# Substitutions in a nanobody against a DeoR-type helix-turn-helix protein

The target is an HTH deoR-type domain-containing protein from Lactobacillales.

Target sequence: MAESRLFRILYLLLEKGSTTAPELARLFEVSVRTIYRDIERLSMAGIPLYSIPGKTGGIFLMKDFVLELIFFKLRK

Starting nanobody, numbered sequentially along the chain: QVQLQESGGGLVQAGGSLRLSCAASGRTSSLSIMGWFRKAPGKEREFVAAIILREGKTYYADSVKGRFAFSRDNAKNTVYLQMNSLKPEDTAVYYCVAVSWASADVANDEEYAYWGQGTQVTVSS

This is the structural model for those sequences.
């Protein structure tokens, strides 16, 4: 379902830092448009995402978000 | 989440001007990019213009550069498209678009999550 896909996309971004909409569309067997809707849902939930267009680009998780998560865990 | 409402379309003579407005409501503080696409009968949907809200940087399709100008009024959550030197080939339904994530490919209509209902612009010769 969509919630499961959202978590899987987030996990991939946390693990790898970046991905592409076509790659996710192939992986989850959905349209690229569906993937962009998922990315918007993640962004509206507070996940700091950005894209770089072009062949070498993709969808990226901002470094500051990852560092803040690490720092919060270390400070506990 | 976000609703977009266009206005300002209408009938105008070639060489004339129109100013389109797009008012955003809902969770507008999260928006990253706003823009305009247009659809003419028998043609594919076409990118017109976009603005990166954080930086104020604007982008235009080659077919409208120098004739169309993007602006915004942050106090009213509204963006504008000033259309000058209009041509019959500018006749289309114009859609306001938006998305919350940064650095989307501005000319790719698939990346925009929010779409207005469209406003008709008709340019007579």
């Amino acid at each position: 379902m969509a919630e499961s896909r959202l978590f899987r996309i987030l996990y991939l971004l946390l693990e790898k830092g970046s991905t592409t909409a076509p790659e996710l569309a192939r992986l989850f067997e959905v349209s690229v448009r569906t993937i962009y809707r998922d990315i918007e849902r993640l962004s509206m939930a507070g996940i700091p995402l950005y894209s770089i267009p072009g062949k070498t680009g993709g969808i990226f998780l901002m470094k500051d978000f990852v560092l803040e998560l690490i720092f919060f865990k270390l400070r506990k | 989440q976000v609703q977009l409402q266009e206005s300002g379309g209408g009938l105008v003579q070639a060489g004339g001007s129109l100013r389109l407005s797009c008012a955003a409501s809902g969770r507008t503080s999260s928006l990253s990019i706003m823009g305009w696409f247009r659809k003419a009968p028998g043609k594919e949907r076409e990118f017109v213009a976009a603005i990166i809200l954080r930086e104020g940087k604007t982008y235009y399709a080659d077919s409208v550069k120098g004739r169309f100008a993007f602006s915004r009024d942050n106090a009213k959550n509204t963006v504008y498209l000033q259309m000058n030197s209009l041509k019959p080939e500018d006749t289309a339904v114009y859609y306001c678009v938006a998305v919350s994530w940064a650095s989307a490919d501005v000319a790719n209509d698939e990346e925009y999550a929010y779409w207005g209902q469209g406003t008709q612009v008709t340019v007579s010769s």

All structures and binding effects described here are computed predictions, not experimental measurements.

## CDR3 along the target helix and strand

The first step is V99H/E110W, both in the binder's CDR3. V99 grazes target E40, and E110 rests against target Y36 on the same helix. The predicted verdict is an impaired binder, so the starting sequence remains the working design. The variant cannot be placed reliably on the target. Either new ring might crowd the helix, but the pair does not tell us which matters.

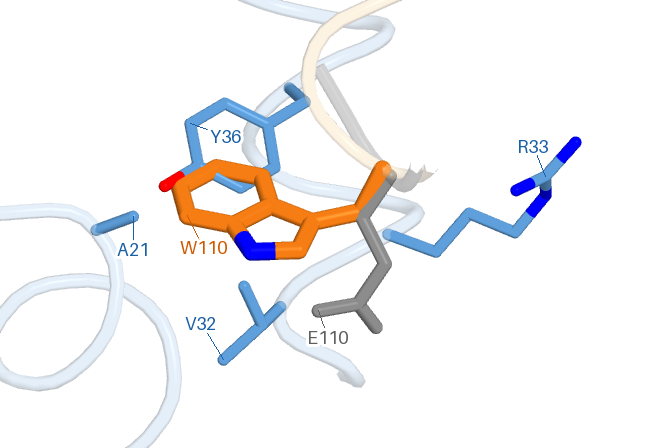
E110W overlaid on the earlier pose near target V32, R33 and Y36, with the old side chain gray, the new one orange and target residues blue. Here and below, any dashes link polar atoms that lie close in one sampled model; the discussion ignores those that don't recur across predictions.

Next, V99A/S103N changes two light contacts, those of binder V99 with target E40 and binder S103 with S51 on the target strand. The modelled outcome is a decline in binding. No dependable pose emerges, so there are no contacts to explain it.

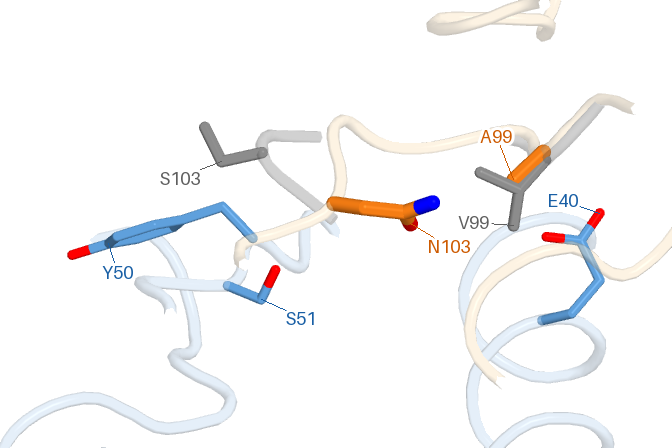
V99A/S103N overlaid on the earlier pose, with target E40, Y50 and S51.

S103A alone removes the hydroxyl from the serine that brushes target S51. Carrying it, the binder is predicted to bind less well than the working design. Its placement is uncertain, but so small a change suggests that the hydroxyl matters more than its faint contact implies.

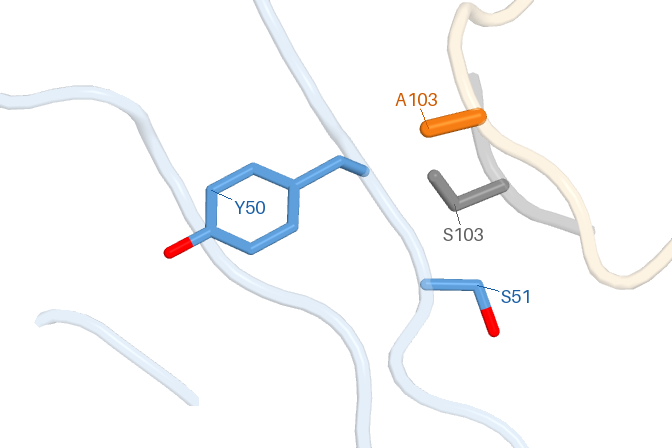
S103A beside target Y50 and S51.

## Around target E40 and M44

S100N replaces a well-connected serine, which hydrogen-bonds to target E40 and S43 and lies against target M44. The computed verdict is a poorer binder. No convincing pose is found, and the longer amide may not fit where the hydroxyl does.

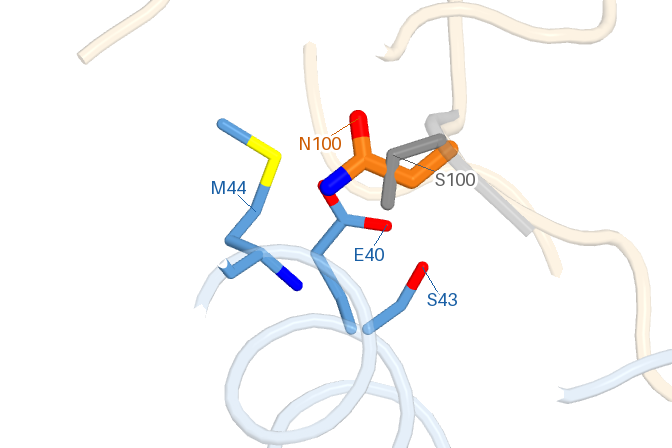
S100N overlaid on the earlier pose, with target E40, S43 and M44.

V99H now comes by itself, at the valine that skims target E40. The expected result is weaker binding, with no settled pose. Histidine is therefore unfavorable even without E110W, perhaps because this valine helps shape the base of CDR3.

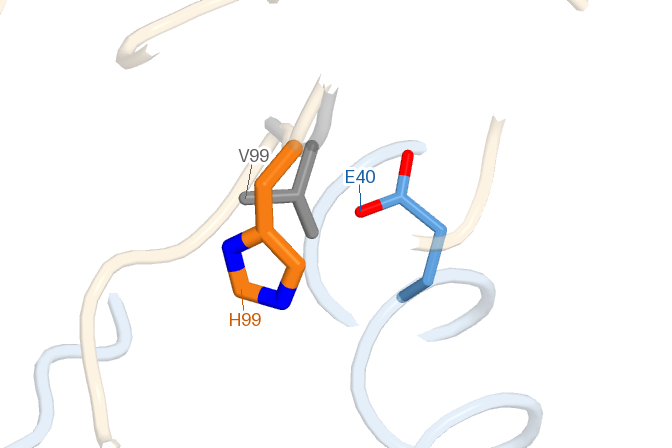
V99H overlaid on the earlier pose, beside target E40.

R27M/Y114K alters two binder loops. R27, in CDR1, lies against target M44 and hydrogen-bonds to its backbone, while Y114, in CDR3, both touches and hydrogen-bonds to target E40. With this pair, predicted binding is impaired relative to the working design. The complex is poorly defined. Losing either hydrogen bond could be responsible, and offering the glutamate a positive charge is evidently not enough.

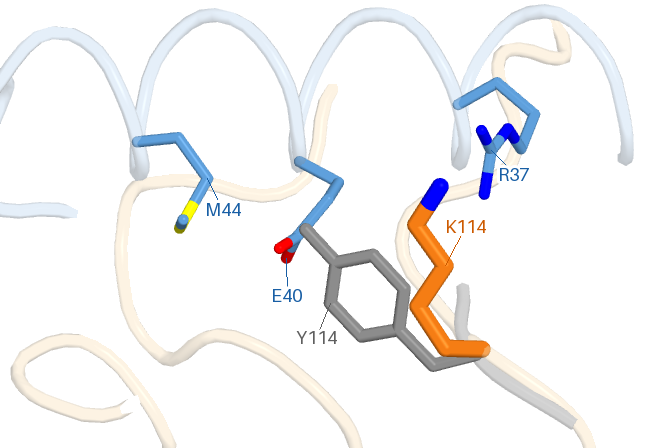
Y114K overlaid on the earlier pose, with target R37, E40 and M44.

## Beside target Y36 and R37

E111V exchanges a binder glutamate that leans on target Y36 and hydrogen-bonds to it. The predicted verdict is an improved binder, and this becomes the working design. V111 gives up that hydrogen bond but stays against the ring, and the backbones of binder E110 and V111 now both bond to target R37. A compact nonpolar group probably suits the tyrosine and lets the main chain settle within reach of the arginine.

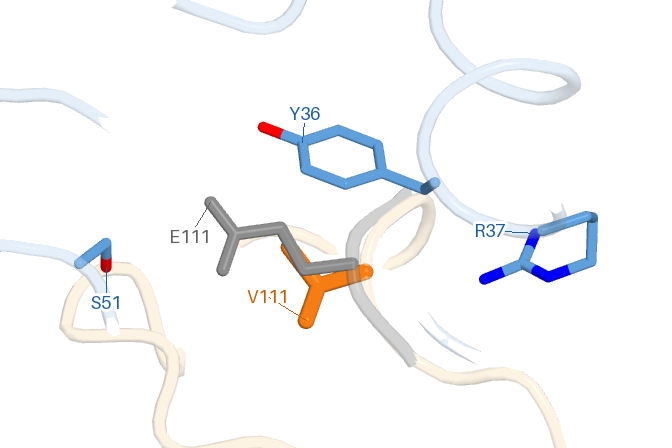
E111V with target Y36, R37 and S51.

## The strand edge at target S51

V99T/S103G returns to the binder residues that lightly touch target E40 and S51, respectively. The computed outcome is a decline, and the pair is dropped. Yet T99 hydrogen-bonds to target E40, G103 pairs backbones with target S51, and binder W101 and D105 add bonds to the strand. Meanwhile CDR1 loses both the R27 hydrogen bond and the S30 contact with target M44, and binder S100 loses its backbone bond to target S43. The gains may come at the expense of the grip on the helix, or glycine may leave the loop too flexible.

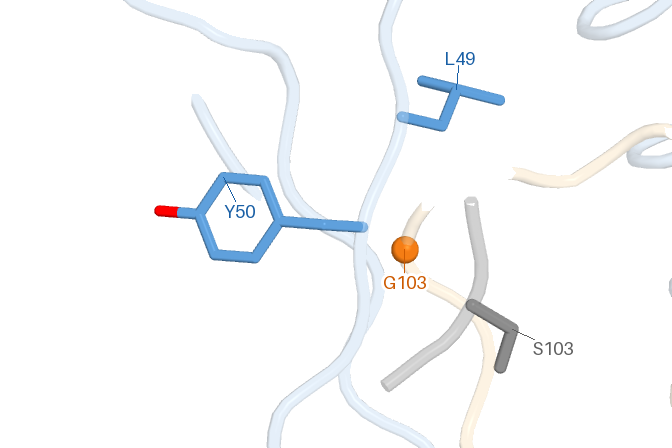
S103G near target L49 and Y50, with the old binder overlaid on the new pose.

A102V/A104Y enlarges two binder alanines whose backbones bond to target S51. A102 also touches target Y50, and A104 touches target I52 and P53. Carrying both substitutions, the binder is improved in predicted binding, and they join the working design. V102 and Y104 each pair main chain to main chain with target S51, binder S103 gains a hydrogen bond to it, and binder D105 meets target P53. The alanines' packing disappears, as does the contact of binder W101 with target I59. Valine and tyrosine both favor extended backbones, so better strand pairing is a plausible reason, though neither can be credited alone.

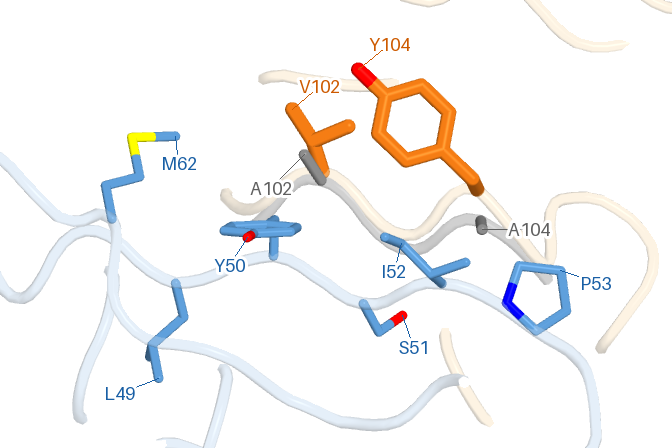
A102V/A104Y along target L49, Y50, S51, I52 and P53.

## The helix face from target R37 to M44

S100Q/W101V changes the middle of the interface. Binder S100 bonds to target E40 and S43 through both backbone and side chain, and binder W101 spans target Y36, I39, S43, L49, Y50 and S51. The modelled verdict is a severely impaired binder. With no credible pose, I can only infer that glutamine disrupts the polar network, that valine leaves a cavity, or both.

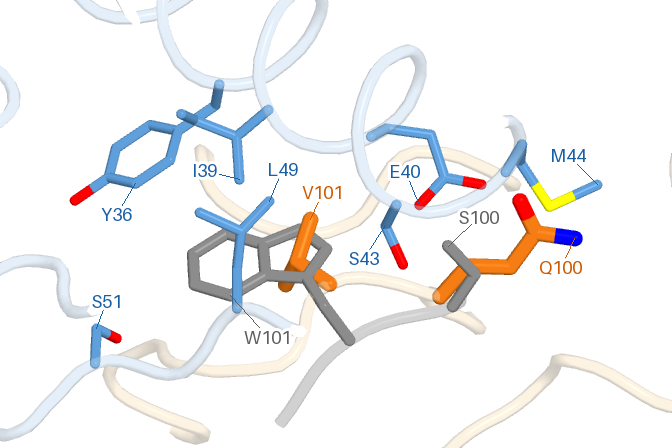
S100Q/W101V overlaid on the earlier pose, with target Y36, I39, E40, S43 and L49.

S100E/A113L changes the same serine along with an alanine that sits against target E40. The outcome is a steep decline in predicted binding, and the binder finds no clear position. A carboxylate at binder position 100 would probably repel target E40, and leucine may be too bulky for the alanine's place.

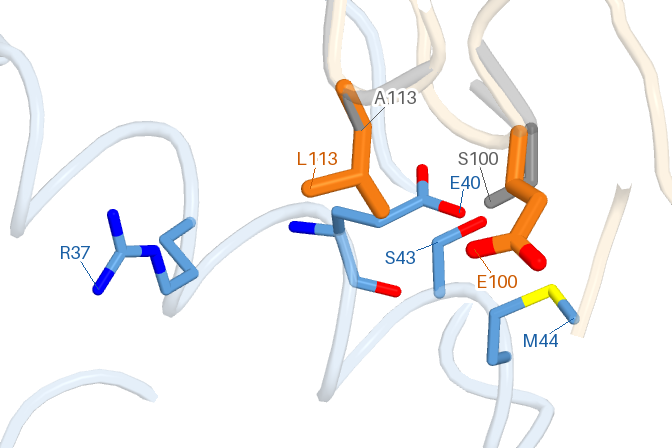
S100E/A113L overlaid on the earlier pose, with target R37, E40, S43 and M44.

Y114H puts a smaller ring in place of the binder tyrosine that contacts and hydrogen-bonds to target E40. With it, the binder is expected to bind more weakly than the working design. H114 keeps the hydrogen bond but not the packing, and binder S30 leaves target M44, although binder A113 gains contact with target R37. The tyrosine seems to contribute its broad surface as well as its hydroxyl.

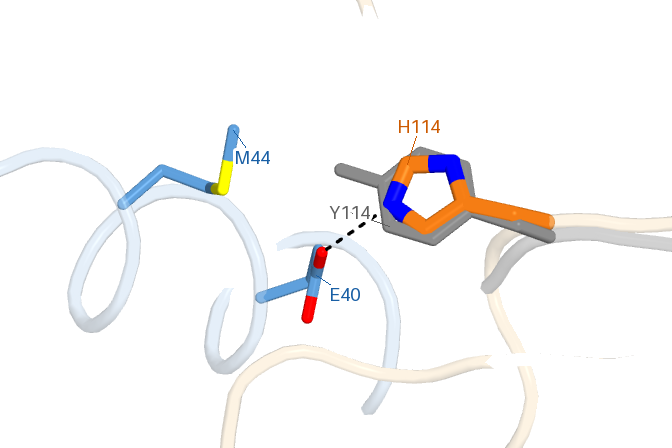
Y114H with target E40 and M44.

R27H replaces the CDR1 arginine that rests on target M44 and bonds to its backbone. The predicted verdict is a roughly equivalent binder, and the working design keeps arginine. H27 still lies against the methionine but makes no hydrogen bond, which suggests that this bond adds little.

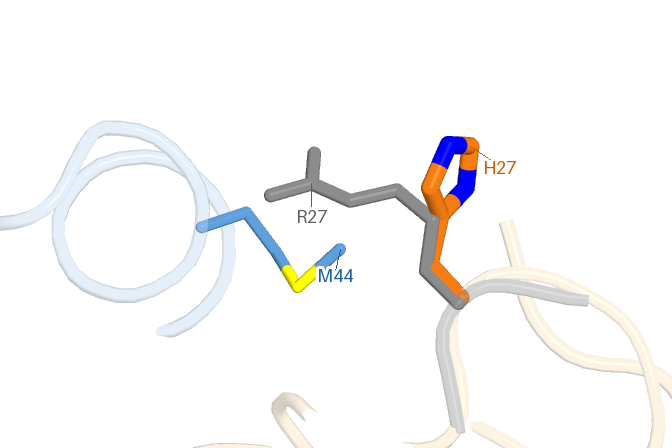
R27H beside target M44.

## Between helix and strand

I33V/W101F trims two binder side chains. I33, in CDR1, has no persistent target contact, whereas W101 reaches from target Y36, I39 and S43 across to target L49, Y50 and S51. The computed outcome is an improvement in binding, and both substitutions are carried forward. F101 sits against target I39, E40, S43 and L49. Around it, binder V102 gains contact with target Y50, binder E110 with target V32, and binder A113 with target R37. The smaller ring probably lets the rest of the loop seat more closely.

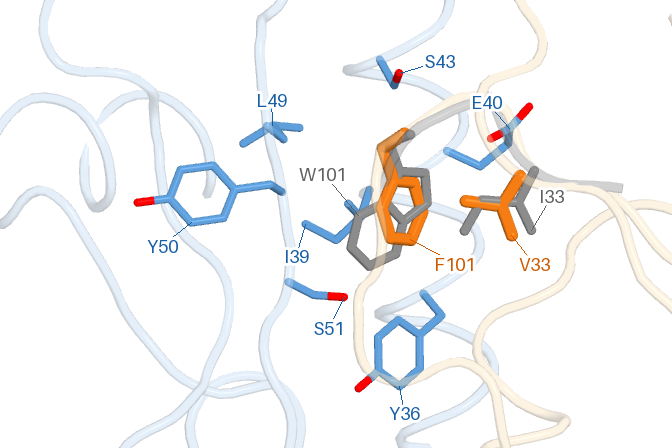
I33V/W101F, with target Y36, I39, E40, S43 and L49.

F101W restores tryptophan where phenylalanine meets target I39, E40, S43 and L49, leaving binder V33 in place. Carrying it, the binder is impaired in predicted binding, so F101 stays. The indole recovers its former contacts, and the three just gained by binder V102, E110 and A113 vanish. This isolates position 101: phenylalanine is preferred here even though tryptophan touches more residues. Whether I33V adds anything remains open.

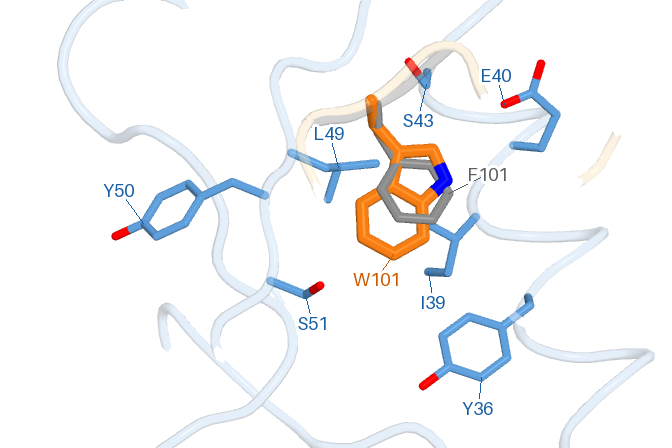
F101W among target Y36, I39, E40, S43, L49, Y50 and S51.

V99Y/F101T puts a ring on the binder position that grazes target E40 and removes the ring lodged against target I39 and L49. The modelled verdict is a much poorer binder, with no trustworthy pose. Threonine is probably too small and polar to fill the groove, and tyrosine may disturb the base of the loop, but their effects cannot be separated.

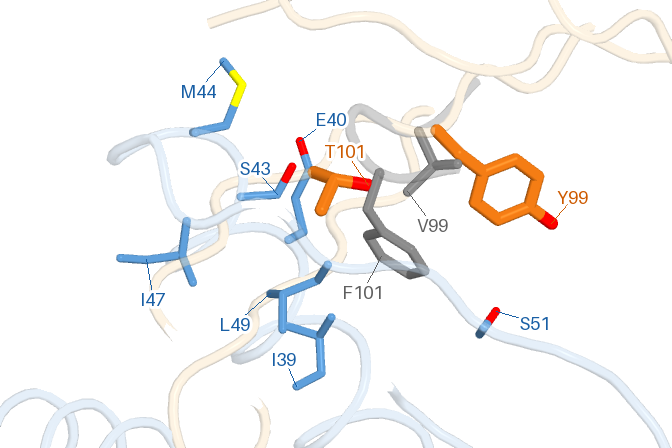
V99Y/F101T overlaid on the earlier pose, with target I39, E40, S43 and L49.

S100L/Y114R replaces two binder residues that hydrogen-bond to target E40, the serine also bonding to target S43. The expected outcome is a large loss of binding. The arrangement of the complex is unresolved. Leucine cannot make the hydroxyl's bonds, and a flexible arginine may be a poor substitute for the tyrosine ring despite its complementary charge.

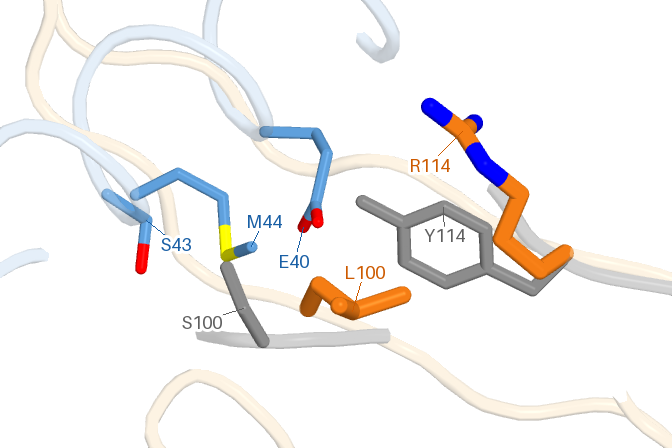
S100L/Y114R overlaid on the earlier pose, with target E40, S43 and M44.

S100D/A113Y alters that serine again, together with the alanine now tucked against target R37 and E40. With these substitutions, predicted binding falls far below that of the working design. No reliable pose is available, but repulsion between the aspartate and target E40 is plausible, as is crowding of the helix by tyrosine.

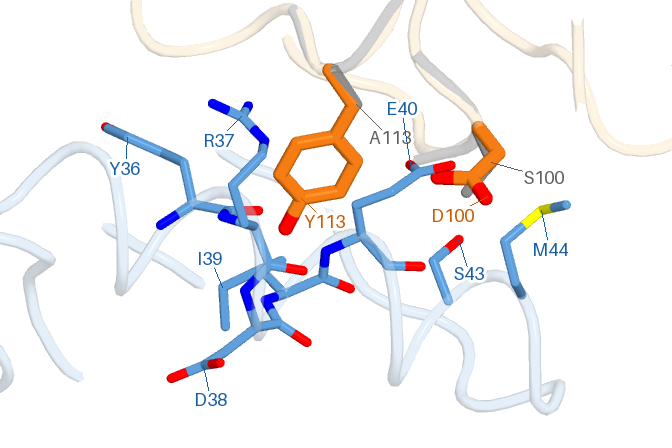
S100D/A113Y overlaid on the earlier pose, with target R37, E40, S43 and M44.

## Toward target P53

S103T/D105V changes the binder serine that hydrogen-bonds to target S51 and the aspartate that touches target P53. The computed verdict is an impaired binder, and the working design stands. T103 keeps the bond and V105 spreads over target S51, I52 and P53, while binder A113 loses target R37. The local contacts do not explain the decline, though two β-branched residues might shift the loop away from the helix.

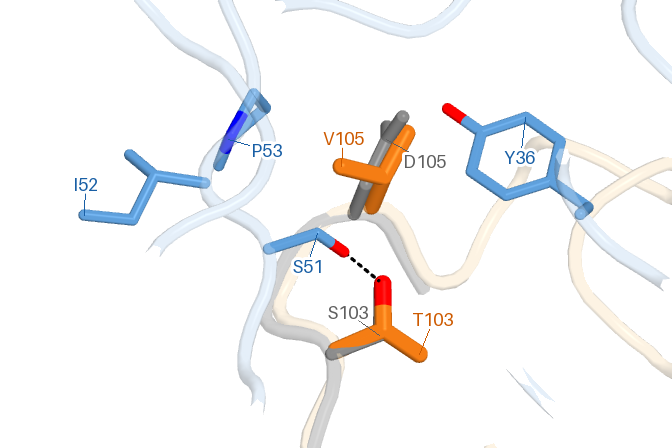
S103T/D105V with target Y36, S51, I52 and P53.

## The interface as a whole

The best design carries I33V/W101F/A102V/A104Y/E111V. It is predicted to bind far better than the starting nanobody, and its interface is modelled with confidence.

Final sequence: QVQLQESGGGLVQAGGSLRLSCAASGRTSSLSVMGWFRKAPGKEREFVAAIILREGKTYYADSVKGRFAFSRDNAKNTVYLQMNSLKPEDTAVYYCVAVSFVSYDVANDEVYAYWGQGTQVTVSS

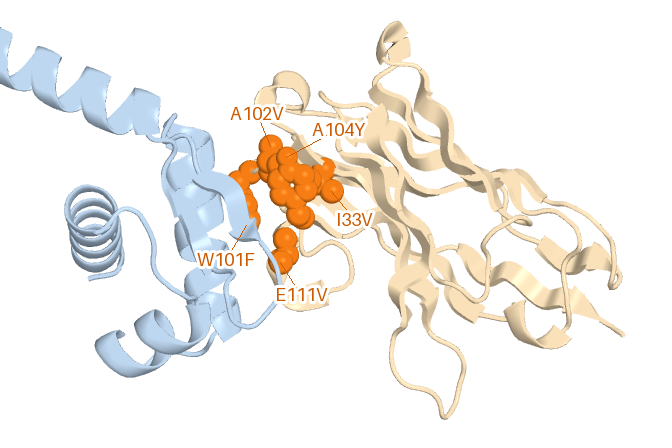
The final complex, with the target pale blue, the binder pale orange and side chains that differ from the start as orange spheres.

The predictions favor a CDR3 that holds the target's helix and strand together. At its center they favor serine at binder position 100, bonding to target E40 and S43, and phenylalanine over tryptophan at 101, between target I39 and L49. Along the strand, binder V102 and Y104 are favored as a pair, with their backbones bonded to target S51 and a serine between them at 103.

On the helix, the preferred binder has valine at 111 against target Y36, main chain available to target R37, alanine retained at 113, and tyrosine at 114 over target E40. Valine at binder position 99 is best left alone despite its slight contact. CDR1 covers target M44, where arginine and histidine at binder position 27 serve about equally.

The predictions disfavor every variant with a larger or acidic residue at binder position 100, a nonaromatic one at 101, a bulky one at 113, or lysine or arginine at 114, although most of these are seen only in pairs. They also argue against adding contacts for their own sake, since extra bonds or packing on the strand do not pay in the variants that give up contacts on the helix.